The starting design is an antibody Fv, a pair of heavy-chain and light-chain variable domains, with no well-defined position on its target, the CTCK domain of Slit homolog 1 from Caenorhabditis elegans. All structures and binding outcomes here are computed, not measured.

Here is the target: CDKQKFRRHHIENECRSVDRIKIAECNGYCGGEQNCCTAVKKKQRKVKMICKNGTTKISTVHIIRQCQCEPTKSV

And here is the starting design: VH: EVQLVQSGAEVKKPGSSVKVSCKASGYIDDRLIIHWVRQAPGQGLEWIGEIIARIDKANYNQKFKDRATLTVDKSTSTAYMELSSLRSEDTAVYYCAREEYEDDFYIGMLIWGQGTLVTVSS VL: DIQMTQSPSSVSASVGDRVTITCKASQGIGDFLAWYQQKPGKSPKLLIYAVGNLVSGVPSRFSDSGSGTDFTLTISSLQPEDFATYFCQQQMFIPLTFGGGTKVEIK

A model of the two together, with the target as the first chain:
């Protein structure tokens, strides 16, 4: 279970980030279907967006800081 | 160590145009975004617009949209602000400022040029 | 456009005093607010961005708070080099807009 980093545009409604940004996804095997590789820590970051109408704005993106195997089910 | 160096002071007559340059040094990437902000003597700060070099897109404060033109020469990393139909109330110090990021995340206008005084008088 | 109303327009204070400057936005801007310092004859200097994010090299006596429409810059112990005009600026929507400024005078 690992944090895997990618560079891609953040997309929100009719806006996308001006540049590709480093974002993370949690991926990996957790020893069976009882556990999922999930994000357990996130941090807020600000990202400049350009919208379909040509205007810009700043949006908040939640960036994964830590991935961990977590139980998928509660009884 | 990024610096913005602006062209020198100018004296203009009403009705004419001015073109101020802003050369970025010490860095070159395709995320160059330059803002233009002016300050009349003894007054506050007024945003004119921004130029996004990578996509050659300018966005303007509506107040200036009909008179201001923002351009960039990527080969020299130099941004330009042209203001036409000058009036005495356009007398101000004109600043360029570079938008900065930390790990691809927005900070704001961190790096500023030294300012260019434009005086409009008869 | 988002109007930024800053108060007071000026303040006189002694070295060591706590100085508080307020800034009010005409509509909600979340935490998308920055503070600048400007000394006479100089370019503005970014101090704090996105509420709570102190620029590297800015003294820790500078702090801010707020969310939505009401924001505050605090200088916890005023120093002689803090004589300047301070501006707030909303970072959320173009046109980017600044407060009218607060001149801090050291006595």
């Amino acid at each position: 279970c690992d944090k895997q980093k990618f560079r891609r545009h953040h997309i929100e409604n009719e806006c996308r980030s001006v540049d590709r940004i480093k974002i993370a996804e949690c991926n990996g095997y957790c020893g069976g279907e009882q556990n999922c590789c999930t994000a357990v820590k996130k941090k807020q970051r600000k990202v400049k967006m350009i919208c379909k109408n040509g205007t810009t704005k700043i949006s908040t993106v939640h960036i994964i800081r830590q991935c961990q195997c977590e139980p998928t089910k509660s009884v | 160590e990024v610096q913005l160096v602006q062209s020198g002071a100018e004296v203009k007559k009403p009705g004419s145009s001015v073109k101020v340059s802003c050369k970025a040094s010490g860095y070159i990437d395709d995320r160059l975004i330059i803002h233009w902000v002016r300050q009349a003597p003894g007054q506050g700060l007024e945003w004119i617009g921004e130029i996004i070099a990578r996509i050659d897109k300018a966005n303007y404060n509506q107040k200036f949209k009909d008179r201001a033109t923002l351009t960039v020469d990527k080969s020299t990393s130099t941004a330009y602000m042209e203001l036409s139909s000058l009036r005495s109330e356009d007398t101000a110090v004109y600043y360029c400022a570079r938008e900065e990021y930390e790990d691809d995340f927005y900070i704001g206008m961190l790096i500023w040029g030294q300012g260019t005084l434009v005086t409009v008088s008869s | 456009d988002i109007q930024m109303t800053q108060s007071p327009s000026s303040v006189s204070a002694s070295v060591g005093d706590r100085v508080t400057i307020t800034c009010k936005a005409s509509q909600g801007i979340g935490d998308f607010l920055a503070w600048y310092q400007q000394k006479p004859g100089k370019s503005p200097k970014l101090l704090i961005y996105a509420v709570g994010n102190l620029v590297s090299g800015v003294p820790s006596r500078f702090s801010d708070s707020g969310s939505g429409t009401d924001f505050t810059l605090t200088i916890s112990s005023l120093q002689p080099e803090d004589f300047a005009t301070y501006f707030c600026q909303q970072q959320m929507f173009i046109p980017l807009t600044f407060g009218g400024g607060t001149k801090v005078e050291i006595k």

Residues are numbered sequentially along each chain, not by an antibody scheme. Each variant is built on, and compared with, the best so far, which we call the working design.

## Light-chain F93I

We begin in CDR-L3, where light-chain F93 has no contacts we can trust. Changing it to isoleucine is predicted to boost binding greatly. The antibody now takes a definite position, with light-chain I93 against target K57, so a compact aliphatic side chain may fit this strand better than a ring. We keep the mutation.

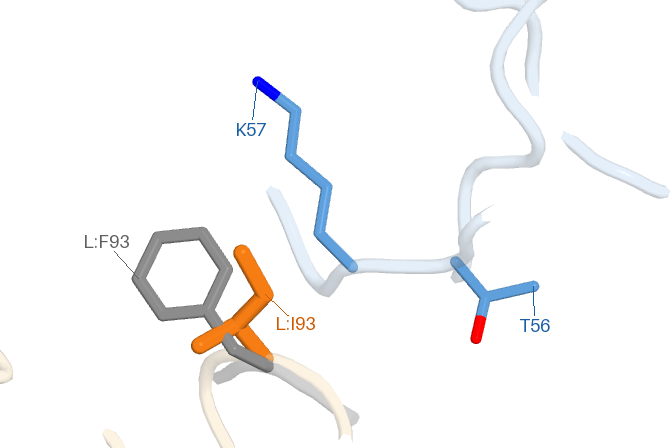
Light-chain F93I near target T56 and K57, with the old side chain gray, the new one orange and target residues blue. In every panel, a dashed line is a polar contact in that particular model; only those that persist from model to model count as bonds in the text.

## Heavy-chain R31K

In CDR-H1, heavy-chain R31 rests against target D19. With lysine, computed binding hardly moves. The new residue still touches D19 and lies near the positive target R7. Either base seems acceptable, and arginine stays.

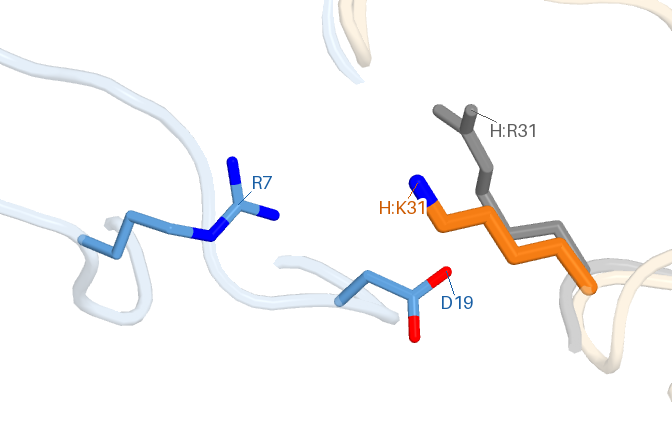
Heavy-chain R31K with target R7 and D19.

## Heavy-chain R54K

Heavy-chain R54, in CDR-H2, forms a salt bridge with target D19 and a hydrogen bond to the target V18 backbone. The predicted effect of lysine is neutral. The salt bridge survives without the hydrogen bond, suggesting that charge matters more. We retain arginine.

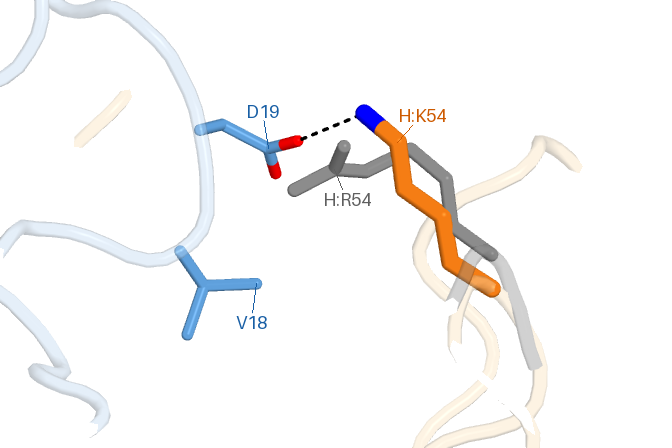
Heavy-chain R54K with target V18 and D19.

## Light-chain D31Y

Light-chain D31, in CDR-L1, makes a salt bridge with target K46. Tyrosine here is predicted to destabilize the complex severely. The antibody can no longer be placed reliably, perhaps through lost charge, added bulk or both. Aspartate stays.

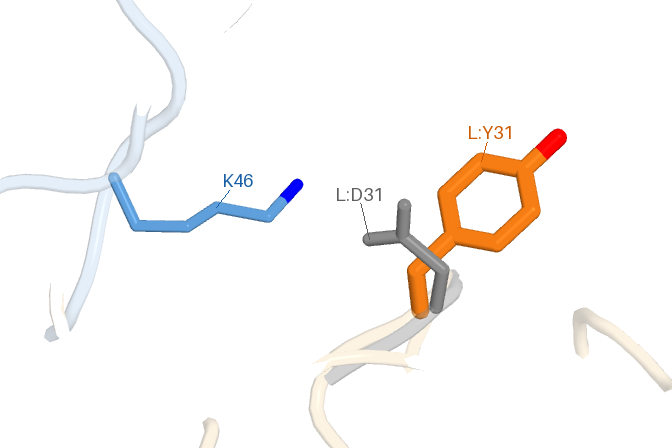
Light-chain D31Y, overlaid on the earlier pose, beside target K46.

## Heavy-chain Y106A

In CDR-H3, heavy-chain Y106 lies against target K46 and I58 and shares a backbone hydrogen bond with K46. Trim it to alanine, and computed binding goes down sharply. No clear pose remains. Alanine could make the same backbone bond, so the ring's packing probably matters, and we keep tyrosine.

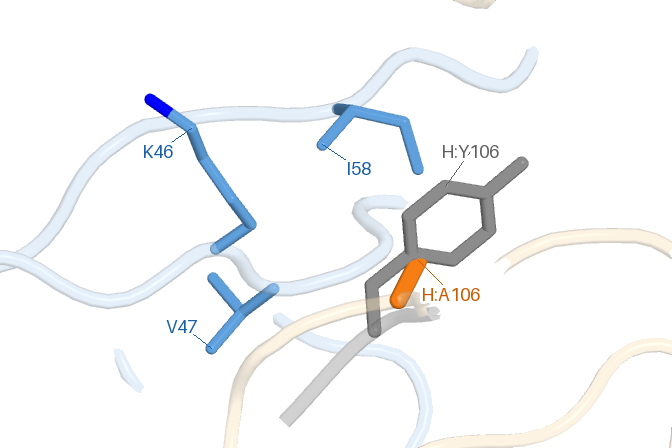
Heavy-chain Y106A, overlaid on the earlier pose, with target K46, V47 and I58.

## Light-chain M92Y

Back in CDR-L3, light-chain M92 hydrogen-bonds to target I58, backbone to backbone. Tyrosine is predicted to stabilize the complex. That bond persists, while heavy-chain K57 now meets target I50 and light-chain I93 reaches target T55. The ring may help seat the loop, and it joins the working design.

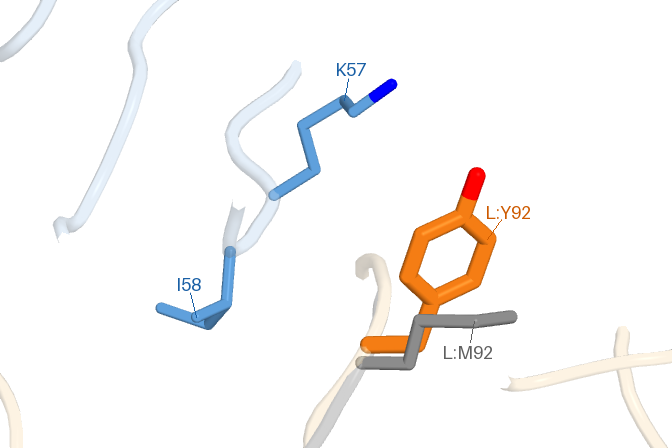
Light-chain M92Y with target K57 and I58.

## Light-chain Y92I

Now that tyrosine, bonded through its backbone to target I58, becomes isoleucine. The predicted effect is strongly negative. The bond remains, but light-chain I93 loses target T55. Branching close to the backbone may disturb the loop, though the contacts hardly explain so large a drop. Tyrosine stays.

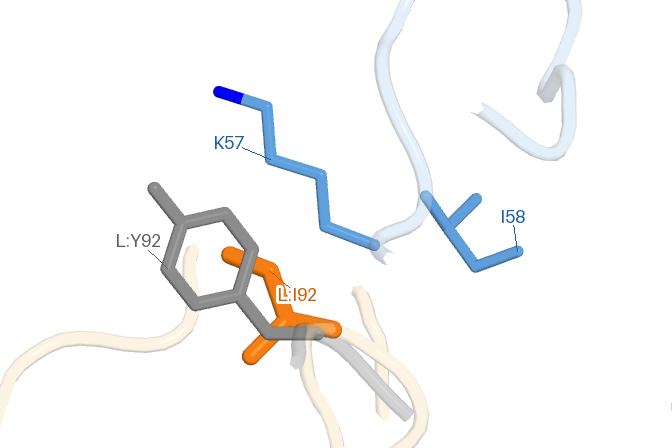
Light-chain Y92I with target K57 and I58.

## Heavy-chain E50Q

Heavy-chain E50, in CDR-H2, forms a salt bridge with target K48 and a hydrogen bond with target T56. Glutamine is predicted to diminish binding greatly. It keeps the hydrogen bond but loses the salt bridge, and other contacts rearrange, including the loss of the bridge from heavy-chain R31 to target D19. Since the shape barely changes, charge is the likely cause. We keep glutamate.

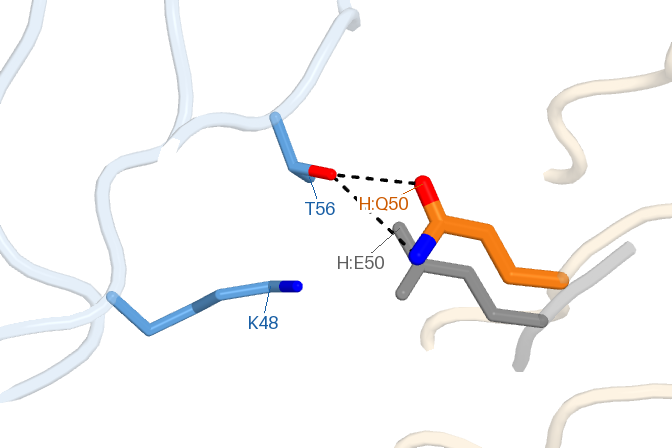
Heavy-chain E50Q with target K48 and T56.

## Heavy-chain R54E

Next we reverse the charge of heavy-chain R54, the partner of target V18 and D19. Computed binding goes down. Glutamate loses those bonds and puts a negative charge beside D19. Together with the tolerated lysine, this suggests the position needs a positive charge, and arginine remains.

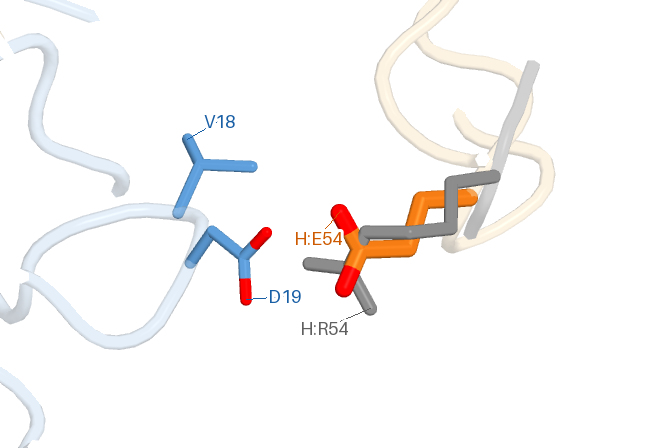
Heavy-chain R54E with target V18 and D19.

## Light-chain I93H

Light-chain I93 sits against target T55 and K57. Histidine here has a large negative predicted effect. It finds no lasting contact, and neighbouring light-chain I94 loses its backbone bond to target T56. As with phenylalanine, a flat ring seems a poor fit, so isoleucine stays.

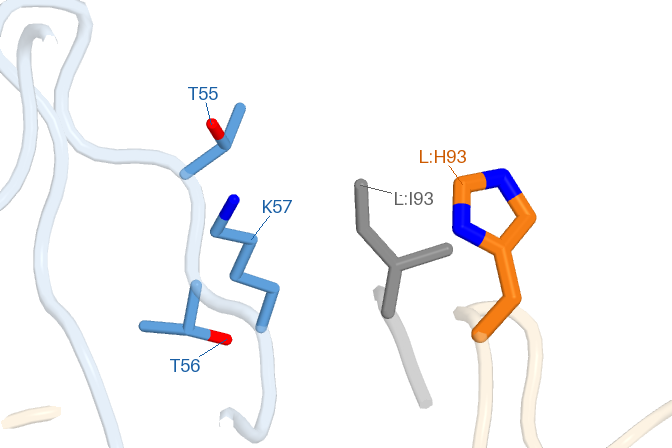
Light-chain I93H with target T55, T56 and K57.

## Heavy-chain D104F

Heavy-chain D104, in CDR-H3, forms a salt bridge with target R7, touches target I21 and hydrogen-bonds to the target K22 backbone. With phenylalanine, computed binding falls steeply. The pose becomes uncertain, plausibly because a nonpolar ring cannot replace those polar bonds. We keep aspartate.

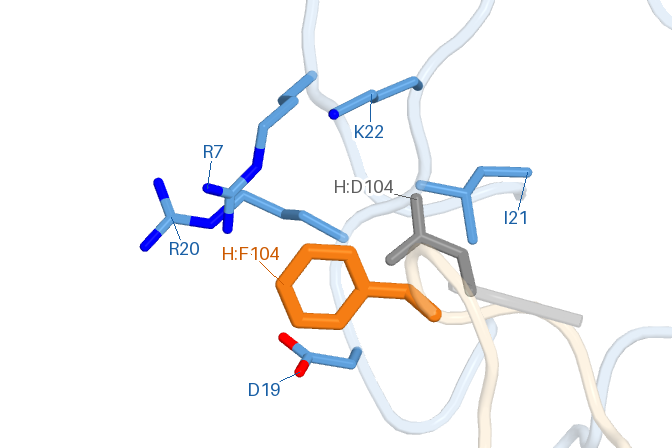
Heavy-chain D104F with target R7 and D19 through K22.

## Light-chain D31T

We return to light-chain D31, the salt-bridge partner of target K46, and try threonine. This is predicted to destabilize the complex greatly. No dependable pose emerges. With a small residue faring like tyrosine, the missing charge is a likelier explanation than bulk. Aspartate remains.

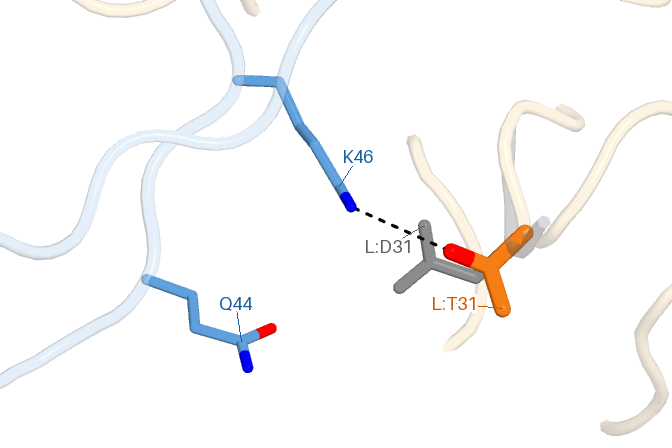
Light-chain D31T with target Q44 and K46.

## Light-chain I94L

In CDR-L3, light-chain I94 leans on target T55 and shares a backbone hydrogen bond with target T56. Its isomer leucine is predicted to diminish binding. Leucine only grazes T56, and light-chain Y92 loses its backbone bond to target I58, although the heavy chain gains some packing. Moving the branch probably misaligns the loop with the strand, and we keep isoleucine.

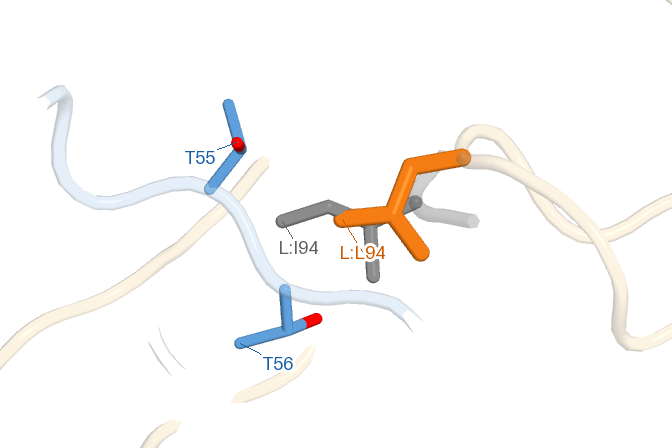
Light-chain I94L with target T55 and T56.

## Light-chain I94N

The same isoleucine, on target T55 and T56, now becomes asparagine. Computed binding goes down a long way. Asparagine keeps those contacts and even adds hydrogen bonds to T56, but heavy-chain K57 and N59 both lose target G54. The new bonds may not repay that loss and the cost of stripping water from an amide. Isoleucine stays.

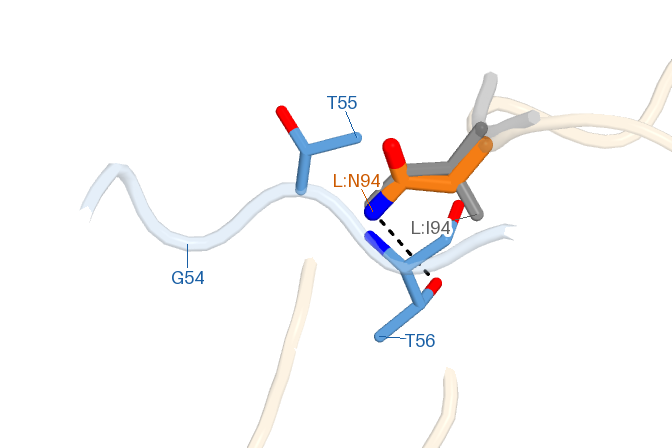
Light-chain I94N with target G54, T55 and T56.

## Light-chain F32T

Light-chain F32, in CDR-L1, covers target K46, I58 and S59. The predicted effect of threonine is positive. It still touches K46 and I58 but gives up S59, and heavy-chain K57 leaves target I50. The contacts do not explain the gain, though a smaller residue may relieve crowding. We carry threonine forward.

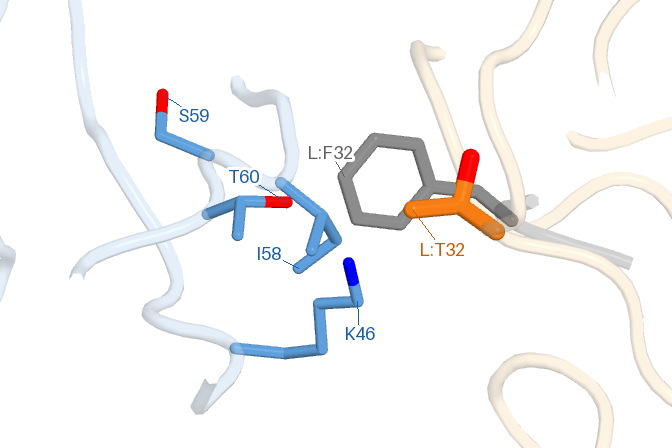
Light-chain F32T with target K46, I58, S59 and T60.

## Heavy-chain D104K

Heavy-chain D104, which engages target R7, I21 and K22, now becomes lysine. This is predicted to diminish binding severely. Lysine puts a positive charge near R7, the antibody shifts, and contacts with target G54 and T55 disappear. Both replacements at this position point to a need for the acid, which we retain.

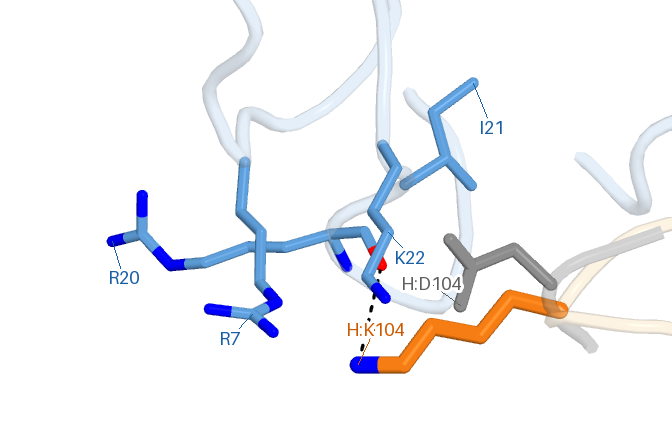
Heavy-chain D104K with target R7, R20, I21 and K22.

## Heavy-chain Y101K

In CDR-H3, heavy-chain Y101 rests on target K48. Lysine leaves computed binding about level. It trades that packing for a salt bridge with target D19, while heavy-chain R31 comes near the like-charged target R7. Gains and costs may cancel, and tyrosine stays.

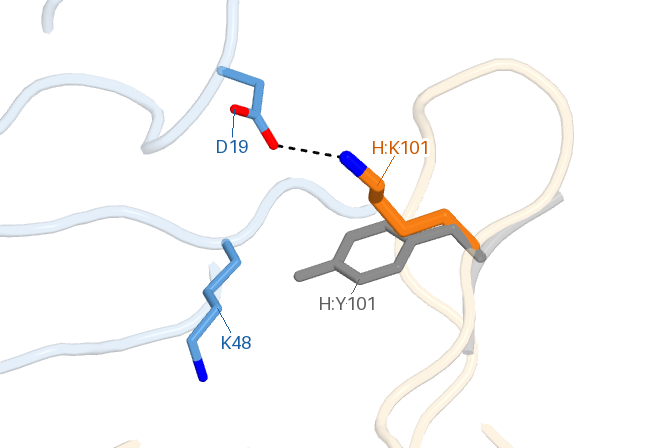
Heavy-chain Y101K with target D19 and K48.

## The resulting design and the target's preferences

The best design overall carries light-chain F32T, M92Y and F93I. It has a confidently modelled interface and is predicted to bind far better than the start.

Its sequence is: VH: EVQLVQSGAEVKKPGSSVKVSCKASGYIDDRLIIHWVRQAPGQGLEWIGEIIARIDKANYNQKFKDRATLTVDKSTSTAYMELSSLRSEDTAVYYCAREEYEDDFYIGMLIWGQGTLVTVSS VL: DIQMTQSPSSVSASVGDRVTITCKASQGIGDTLAWYQQKPGKSPKLLIYAVGNLVSGVPSRFSDSGSGTDFTLTISSLQPEDFATYFCQQQYIIPLTFGGGTKVEIK

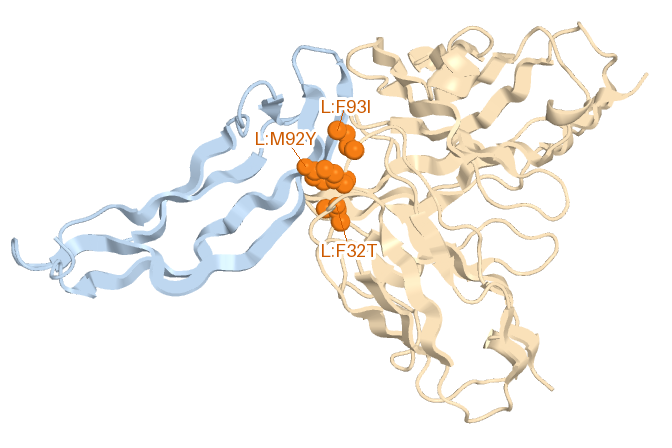
The whole final complex, with the target pale blue, the binder pale orange and side chains that differ from the start as orange spheres.

So what does this target want? The predictions favor acids facing its basic strand residues: light-chain D31 at target K46, heavy-chain D104 at target R7, and heavy-chain E50 at target K48, joined there by the untested heavy-chain E99. Target D19, in a loop, calls for the opposite charge, with arginine or lysine serving at heavy-chain 31 and 54.

They also favor loops that bond to the target's strands through the backbone, supported by side chains of suitable shape. Heavy-chain Y106 supplies a ring over target K46 and I58. Light-chain Y92, I93 and I94 follow target T55 to I58, and nearby at light-chain 32, threonine is preferred to phenylalanine.

The predictions argue against neutralizing or reversing the paired charges, or removing the ring at heavy-chain 106. On the light chain, they disfavor isoleucine at 92, rings at 93, and leucine or asparagine at 94, even where the replacement adds hydrogen bonds.